A proline in a surface helix, flanked by charged side chains and close to a largely nonpolar patch, marked the site where a nanobody was modelled against a putative globin from the tick Ixodes scapularis. All structures and binding outcomes described here were computed, and none was measured in an experiment.

Target sequence: MSWLFGSASADMPSTKTGLTTSDKCAIKDTWTMFRRETRTNALSLFVALFSRYPEYQKMFPNFADVALKDMMQCPSLTAHALTVIYALASIIESIDDENTMVELIKKNIRNHVRRSVTPEHFVNINNLLIEVMQVKLRSRMTASVIVSWKKFFAMHDAVTRQTYDEFRAQSAVERAAGTSNSGV

Starting nanobody: QVQLVESGGGLVQAGGSLRLSCAASGFRFGVWRMEWYRQAPGKEREGVAYIGGRGHGTRYADSVKGRFTISRDNAKNTVYLQMNSLKPEDTAVYYCNVYVFEPGVPEGDYWGQGTQVTVSA

The predicted pose of the binder on its target:
Amino acid sequence: MSWLFGSASADMPSTKTGLTTSDKCAIKDTWTMFRRETRTNALSLFVALFSRYPEYQKMFPNFADVALKDMMQCPSLTAHALTVIYALASIIESIDDENTMVELIKKNIRNHVRRSVTPEHFVNINNLLIEVMQVKLRSRMTASVIVSWKKFFAMHDAVTRQTYDEFRAQSAVERAAGTSNSGV
Amino acid sequence: QVQLVESGGGLVQAGGSLRLSCAASGFRFGVWRMEWYRQAPGKEREGVAYIGGRGHGTRYADSVKGRFTISRDNAKNTVYLQMNSLKPEDTAVYYCNVYVFEPGVPEGDYWGQGTQVTVSA
């Protein structure tokens, strides 16, 4: 066997994201399994979120008072949960086009900067998603797969914080320039 | 296996007080939100109060605000419902409830068997 072929197969981390080809495959494969029951798994994420962080539920007037037992039958929560999962799906399904993937993350975060949602909220939600996947996928969530997901969410957190910093800098410029709004 | 066992129910006159307990086992108690429900004869089961696992986020049904207090003791894996100024309309079977979502425990809500509270006029 030629030694040239063995050395050419090294799996190097992306300079942009830190993800290897193996990481991307693990993420795509387990995400595909998780999506088989999208509605149920999206709702399970929000039940876990509002059990762990009940104060987060109050940020959503349309379902602030819904009991955990009733959440699986709540249409407004279902619609929101599906929206969140589909937004994340668009990000993950672009994982092989890292420039597009990063722009999808930024776009999602810009929709949240005006809602008093913080980067720490995303970290907590993302950590719970890994826990939900461990429960739903059981032995398919191996230690190495969990590491791959943690690397993915570390990249997501970095992009999130960059996007928040950009928003804060733009707001400071707008305040320093005044808000004369002569263009009404 | 998840178990919830309510106790402290009984017969009491209007204006009286009772303290309900729910002893929990089989899951990480201090992580998960605990809830009290009640079901009066001929009525649907309704939420009474809940408390978050981290000690945050209490909430009460309007009909019990100011009279009932939910609390928890994570060292004893127990949630409590202190019921003061009881009224005949508080008569119901009281249930504790938890939705558990963690590795090694089947996902879902779990219910106790309930404890009867009867408030006489």

Residues are numbered sequentially along each chain, without an antibody numbering scheme. That proline, target P54, lay against binder R33 of CDR1 and Y50 of CDR2, while CDR3 reached across the helices bearing target A48 and V135. Each variant was built on the template, meaning the best design so far, and compared with it.

## Variant 1: R54T and E102Y

Binder R54, in CDR2, formed a salt bridge with target E55, leaned on Y53 and hydrogen-bonded to the backbone of R52. Binder E102, in CDR3, only grazed target V135. Together, R54T and E102Y gave a predicted loss. No reliable pose emerged, and the cost could not be assigned to either substitution.

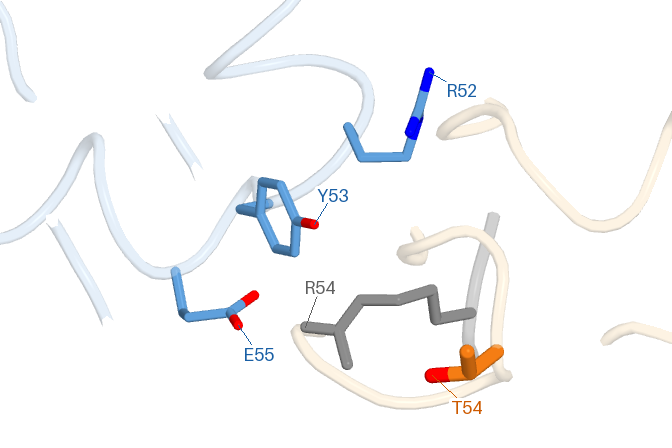
R54T beside target R52, Y53 and E55, with the old side chain in gray, the new one in orange and target residues in blue. Here and below, any dashes link polar atoms that lie close in one sampled model; some don't hold up in repeat predictions, and the text doesn't count them.

## Variant 2: F101W

F101W enlarged a CDR3 ring that rested against target S44 and A48 on one helix and V132, V135 and K136 on another. The predicted loss was large. The complex could not be modelled with confidence, possibly because tryptophan's broader ring fitted poorly where phenylalanine had sat.

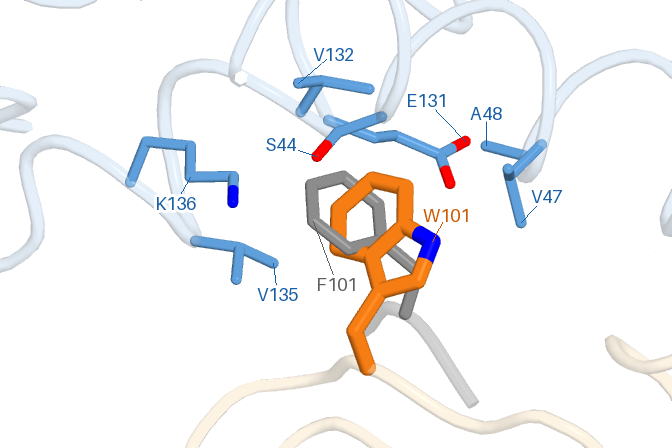
F101W among target S44, V47, A48, V132, V135 and K136.

## Variant 3: Y50E

Y50E put glutamate in place of the CDR2 tyrosine lying against target P54. A predicted loss followed, with no dependable pose. Aromatic rings stack well on proline, and a flexible, charged side chain probably could not supply the same flat surface.

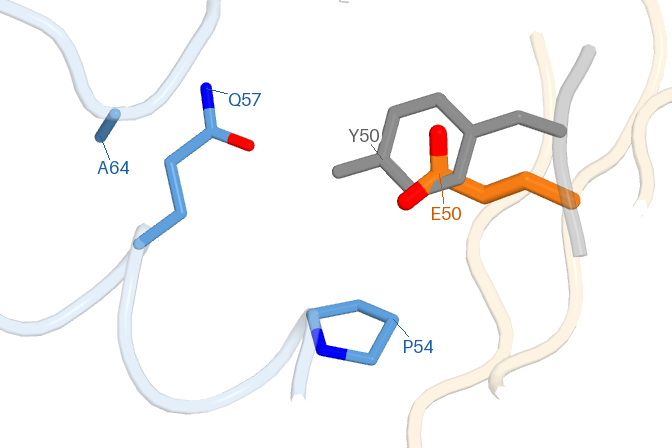
Y50E near target P54, Q57 and A64.

## Variant 4: R54F

The single substitution R54F exchanged the CDR2 arginine that contacted target R52, Y53 and E55 for phenylalanine. It produced a large predicted loss and left the binder's placement uncertain. A rigid, nonpolar ring may have been a poor match for this charged edge of the site.

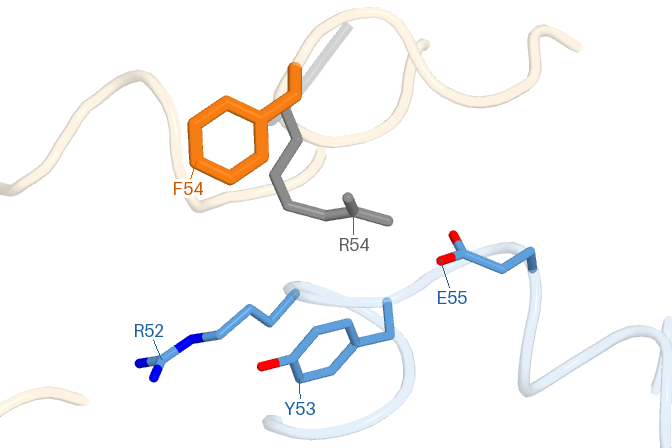
R54F with target R52, Y53 and E55.

## Variant 5: G53F

Binder G53, in CDR2, made only glancing contact with target S51. Giving it a side chain through G53F led to a large predicted loss. There was no trustworthy pose to inspect, but glycine permits close approaches and unusual backbone angles, and the loop may have needed either.

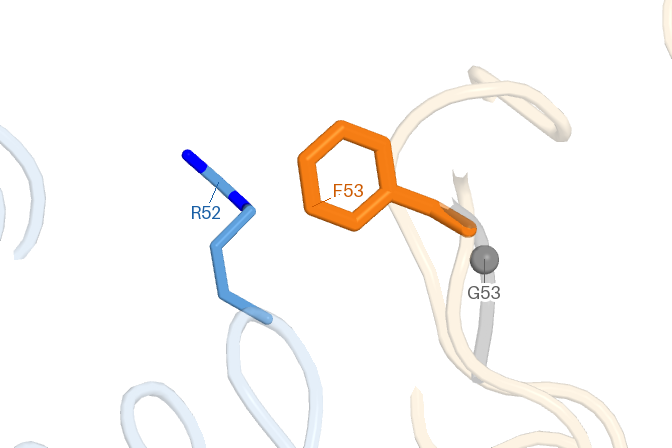
G53F next to target R52.

## Variant 6: R54Y

R54Y placed a ring with a hydrogen-bonding hydroxyl where the CDR2 arginine had met target R52, Y53 and E55. The result was a large predicted loss, without a convincing pose. Since tyrosine fared like phenylalanine, aromatic bulk seemed unwelcome here even with a polar tip.

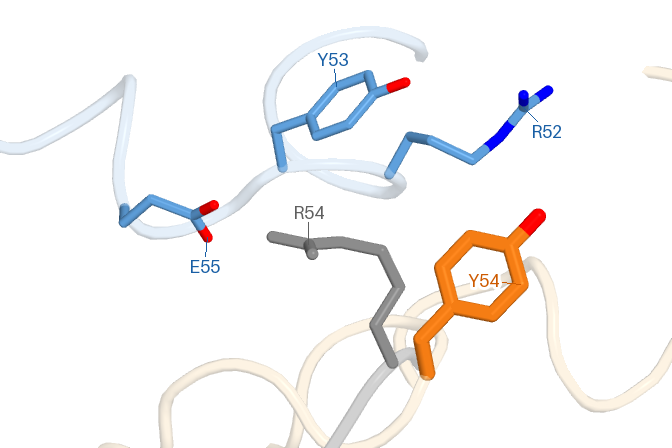
R54Y alongside target R52, Y53 and E55.

## Variant 7: F101W and P103V

This variant combined F101W and P103V in CDR3, where F101 spanned the target helices bearing A48 and V135, and P103 touched V135. The pair brought a predicted loss.

Binder V103 kept the V135 contact, while W101 lay against target S44, V47 and A48, away from V132, V135 and K136. The loss was milder than with F101W alone, suggesting that valine helped the loop accommodate the larger ring.

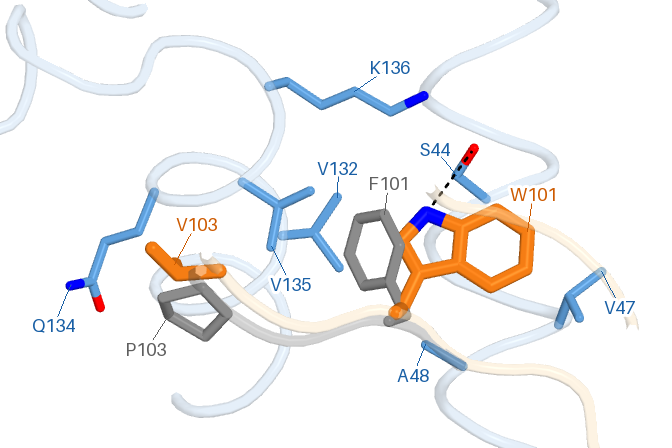
F101W and P103V with target S44, V47, A48, V132, Q134, V135 and K136.

## Variant 8: F101R

F101R replaced the CDR3 ring between target A48, V132 and V135 with a long, positively charged side chain. A large predicted loss resulted, and no pose was reliable. Arginine probably paid a price for shedding water on a mostly nonpolar surface, with target K136 carrying a like charge nearby.

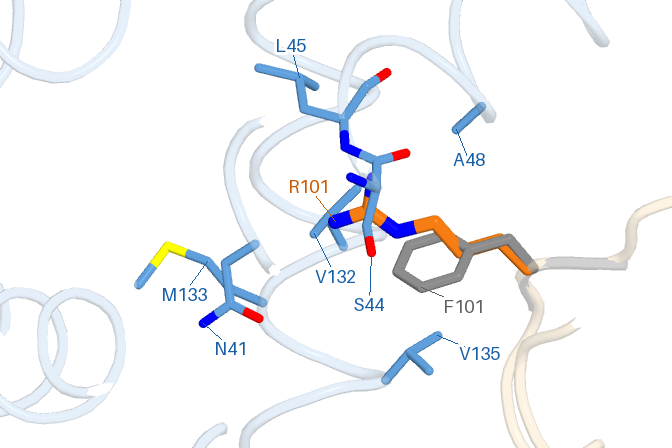
F101R laid onto the earlier design's pose, near target S44, L45, A48, V132 and V135.

## Variant 9: R54D and P103I

R54D reversed the charge of the CDR2 residue paired with target E55, and P103I replaced the CDR3 proline touching target V135. The combination gave a predicted gain and became the template.

Binder D54 made no stable target contact, whereas I103 touched Q134 as well as V135. Elsewhere, binder R28 gained a salt bridge with target E131, binder R33 a backbone-to-backbone hydrogen bond with target S51, and binder H56 a contact with target Y53. The old arginine's contacts were therefore dispensable in this setting. The loops may have settled more favorably, though neither substitution could be credited alone.

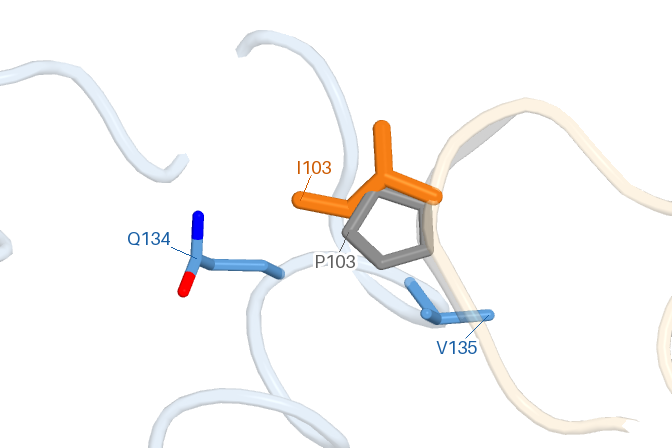
P103I beside target Q134 and V135.

## Variant 10: N97T

At the base of CDR3, N97T altered a residue that just brushed target L68. Predicted binding was essentially unchanged, and the template was kept. T97 had no persistent target contact, and binder framework residue Y37 lost its contact with target K69. Neither contact appeared to matter much here.

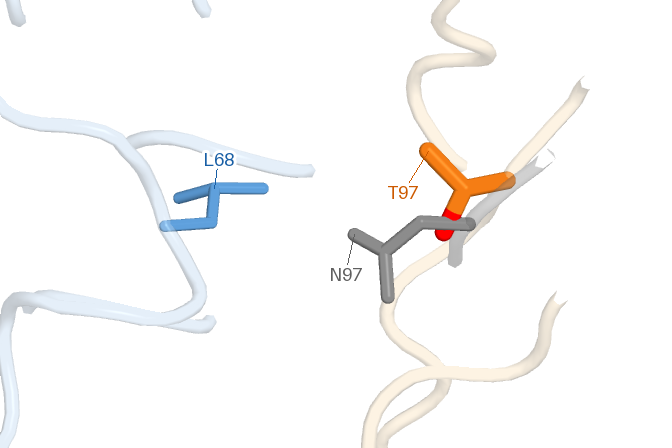
N97T near target L68.

## Variant 11: Y99I and F101Q

Y99I and F101Q removed CDR3 rings that had rested on target V47 and on the patch around A48 and V135, respectively. This variant showed a predicted loss.

Binder I99 touched target V47 and L68 and hydrogen-bonded through its backbone to S51, but Q101 retained only A48. Reduced nonpolar coverage at position 101 was a plausible cause, although the substitutions were not separated.

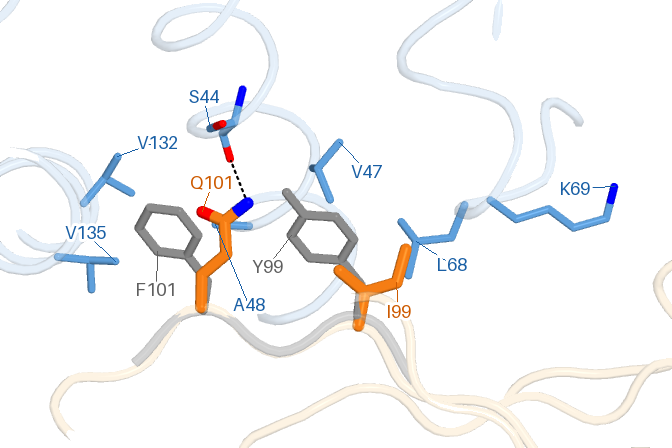
F101Q and Y99I with target S44, V47, A48, L68, V132 and V135.

## Variant 12: G52I and Y99L

G52I added a branched side chain to a CDR2 glycine that skimmed target P54, while Y99L replaced the CDR3 tyrosine on target V47. Together they caused a large predicted loss. No credible pose was available to distinguish crowding near the target proline from a poorer fit at V47.

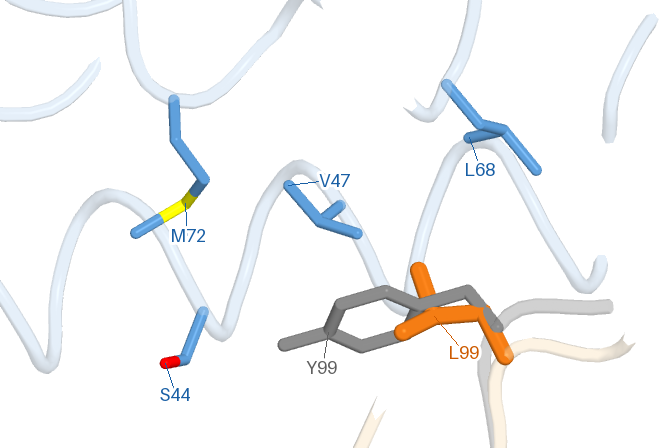
Y99L among target S44, V47, L68 and M72.

## Variant 13: Y50E

Y50E was tried again, now in the template carrying R54D and P103I, removing the CDR2 ring that lay on target P54. This time the predicted loss was large, and the pose was again unresolved. Losses in both backgrounds strengthened the inference that the proline favored a ring over a carboxylate.

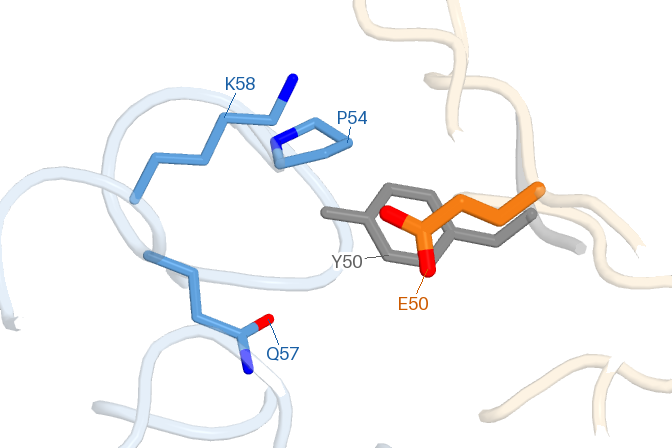
Y50E beside target P54, Q57 and K58.

## Variant 14: V31P and E107P

V31P changed a CDR1 valine resting on target R52. E107P changed a CDR3 glutamate that hydrogen-bonded to target S44 and formed a salt bridge with K136. The outcome was a predicted loss.

Binder P31 still touched R52, but P107 merely grazed target V135. Losing the glutamate's polar contacts was a likely contributor, though either proline could also have strained its loop.

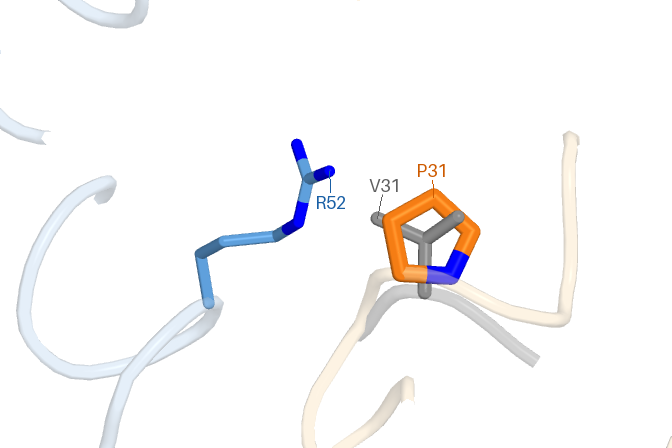
V31P next to target R52.

## Variant 15: V31E and F101T

V31E introduced an acid where CDR1 touched target R52, and F101T shrank the CDR3 side chain spanning target A48 and V135. The pair registered a predicted loss.

Binder E31 stayed against R52 and added a salt bridge and a backbone hydrogen bond to it, but sat near the like charge of target E131. T101 touched only V135. Binder R28 also lost its salt bridge with E131, and binder H56 its contacts with target Y53 and P54. Repulsion, reduced packing or both may have outweighed the new bonds.

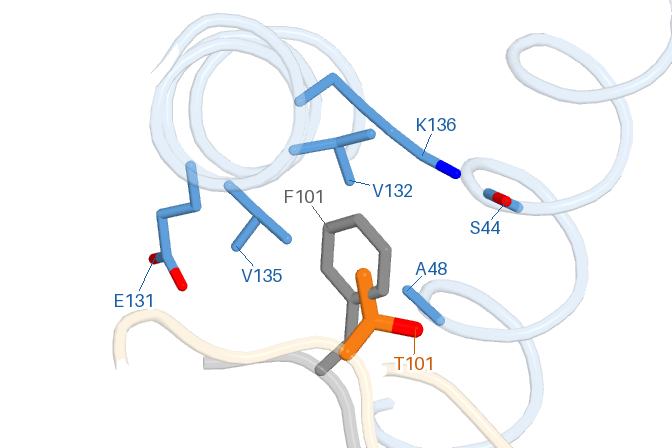
F101T with target S44, A48, E131, V132, V135 and K136.

## Variant 16: E102D

E102D shortened by one methylene group a CDR3 side chain that lay at the margin of target V135. It yielded a predicted gain and was carried into the template. D102 touched V135 just as lightly, so the contacts did not explain the result. An effect on loop shape was one possibility, as aspartate often suits turns.

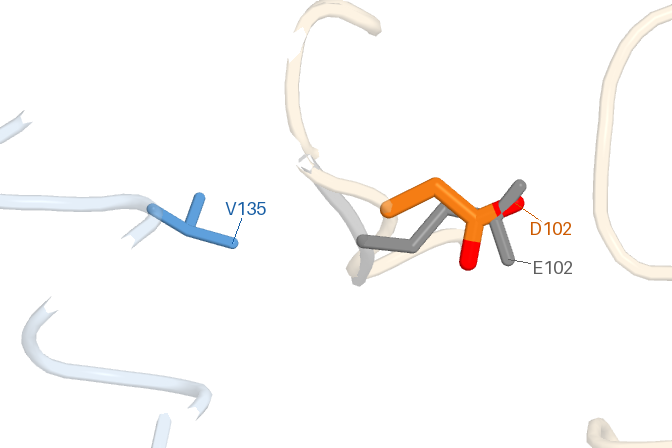
E102D near target V135.

## Variant 17: V100P

V100P put proline at a CDR3 position with no lasting target contact. A predicted gain made this variant the template.

P100 made no stable contact either, but neighboring Y99 gained a backbone hydrogen bond to target S51. Binder R33 lost a backbone hydrogen bond to that serine while keeping the backbone-to-backbone one. Proline restricts backbone rotation and may have held Y99 and F101 in a favorable arrangement.

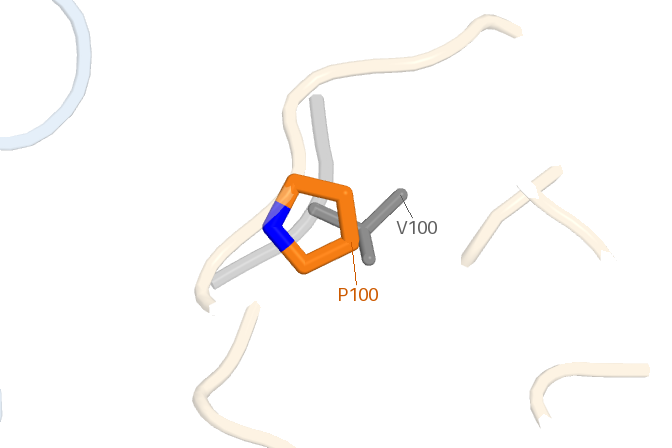
V100P, with no target residue close enough to be drawn.

## The resulting design

The best design overall was variant 17, carrying R54D, V100P, E102D and P103I. It showed a large predicted gain over the starting nanobody, and its interface was modelled with confidence.

Final nanobody: QVQLVESGGGLVQAGGSLRLSCAASGFRFGVWRMEWYRQAPGKEREGVAYIGGDGHGTRYADSVKGRFTISRDNAKNTVYLQMNSLKPEDTAVYYCNVYPFDIGVPEGDYWGQGTQVTVSA

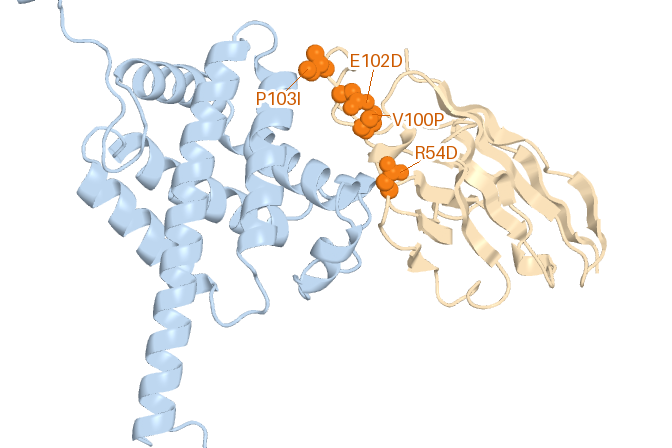
The final complex, with the target in pale blue, the binder in pale orange and side chains that differ from the start as orange spheres.

## What the predictions favored

The predictions favored keeping the binder's aromatic contacts: Y50 on target P54, and F101 on the surface that finally comprised target S44, V47 and A48. Every variant with a larger, charged or smaller polar residue at position 101 lost ground. Binder Y99 covered target V47, although its replacements were only tested alongside other substitutions.

In CDR1, W32 lay on target S51 and R52, while R33 hydrogen-bonded to F50, S51 and Q57. Binder Y37 and W111 met target K69. Complementary charges paired binder R28 with target E131, binder R59 with target D65, and binder E107 with target K136. None of these binder positions was varied alone, so their importance rested mainly on the modelled structure.

Predicted gains came from around this core: proline at binder position 100, aspartate at 102, and isoleucine at 103, against target Q134, together with aspartate at 54. The predictions disfavored aromatic bulk at binder positions 53 and 54, glutamate at 50, and the paired changes involving G52, V31 or E107. Overall, they favored a binder that kept its rings and core polar contacts while the adjoining loop residues were adjusted.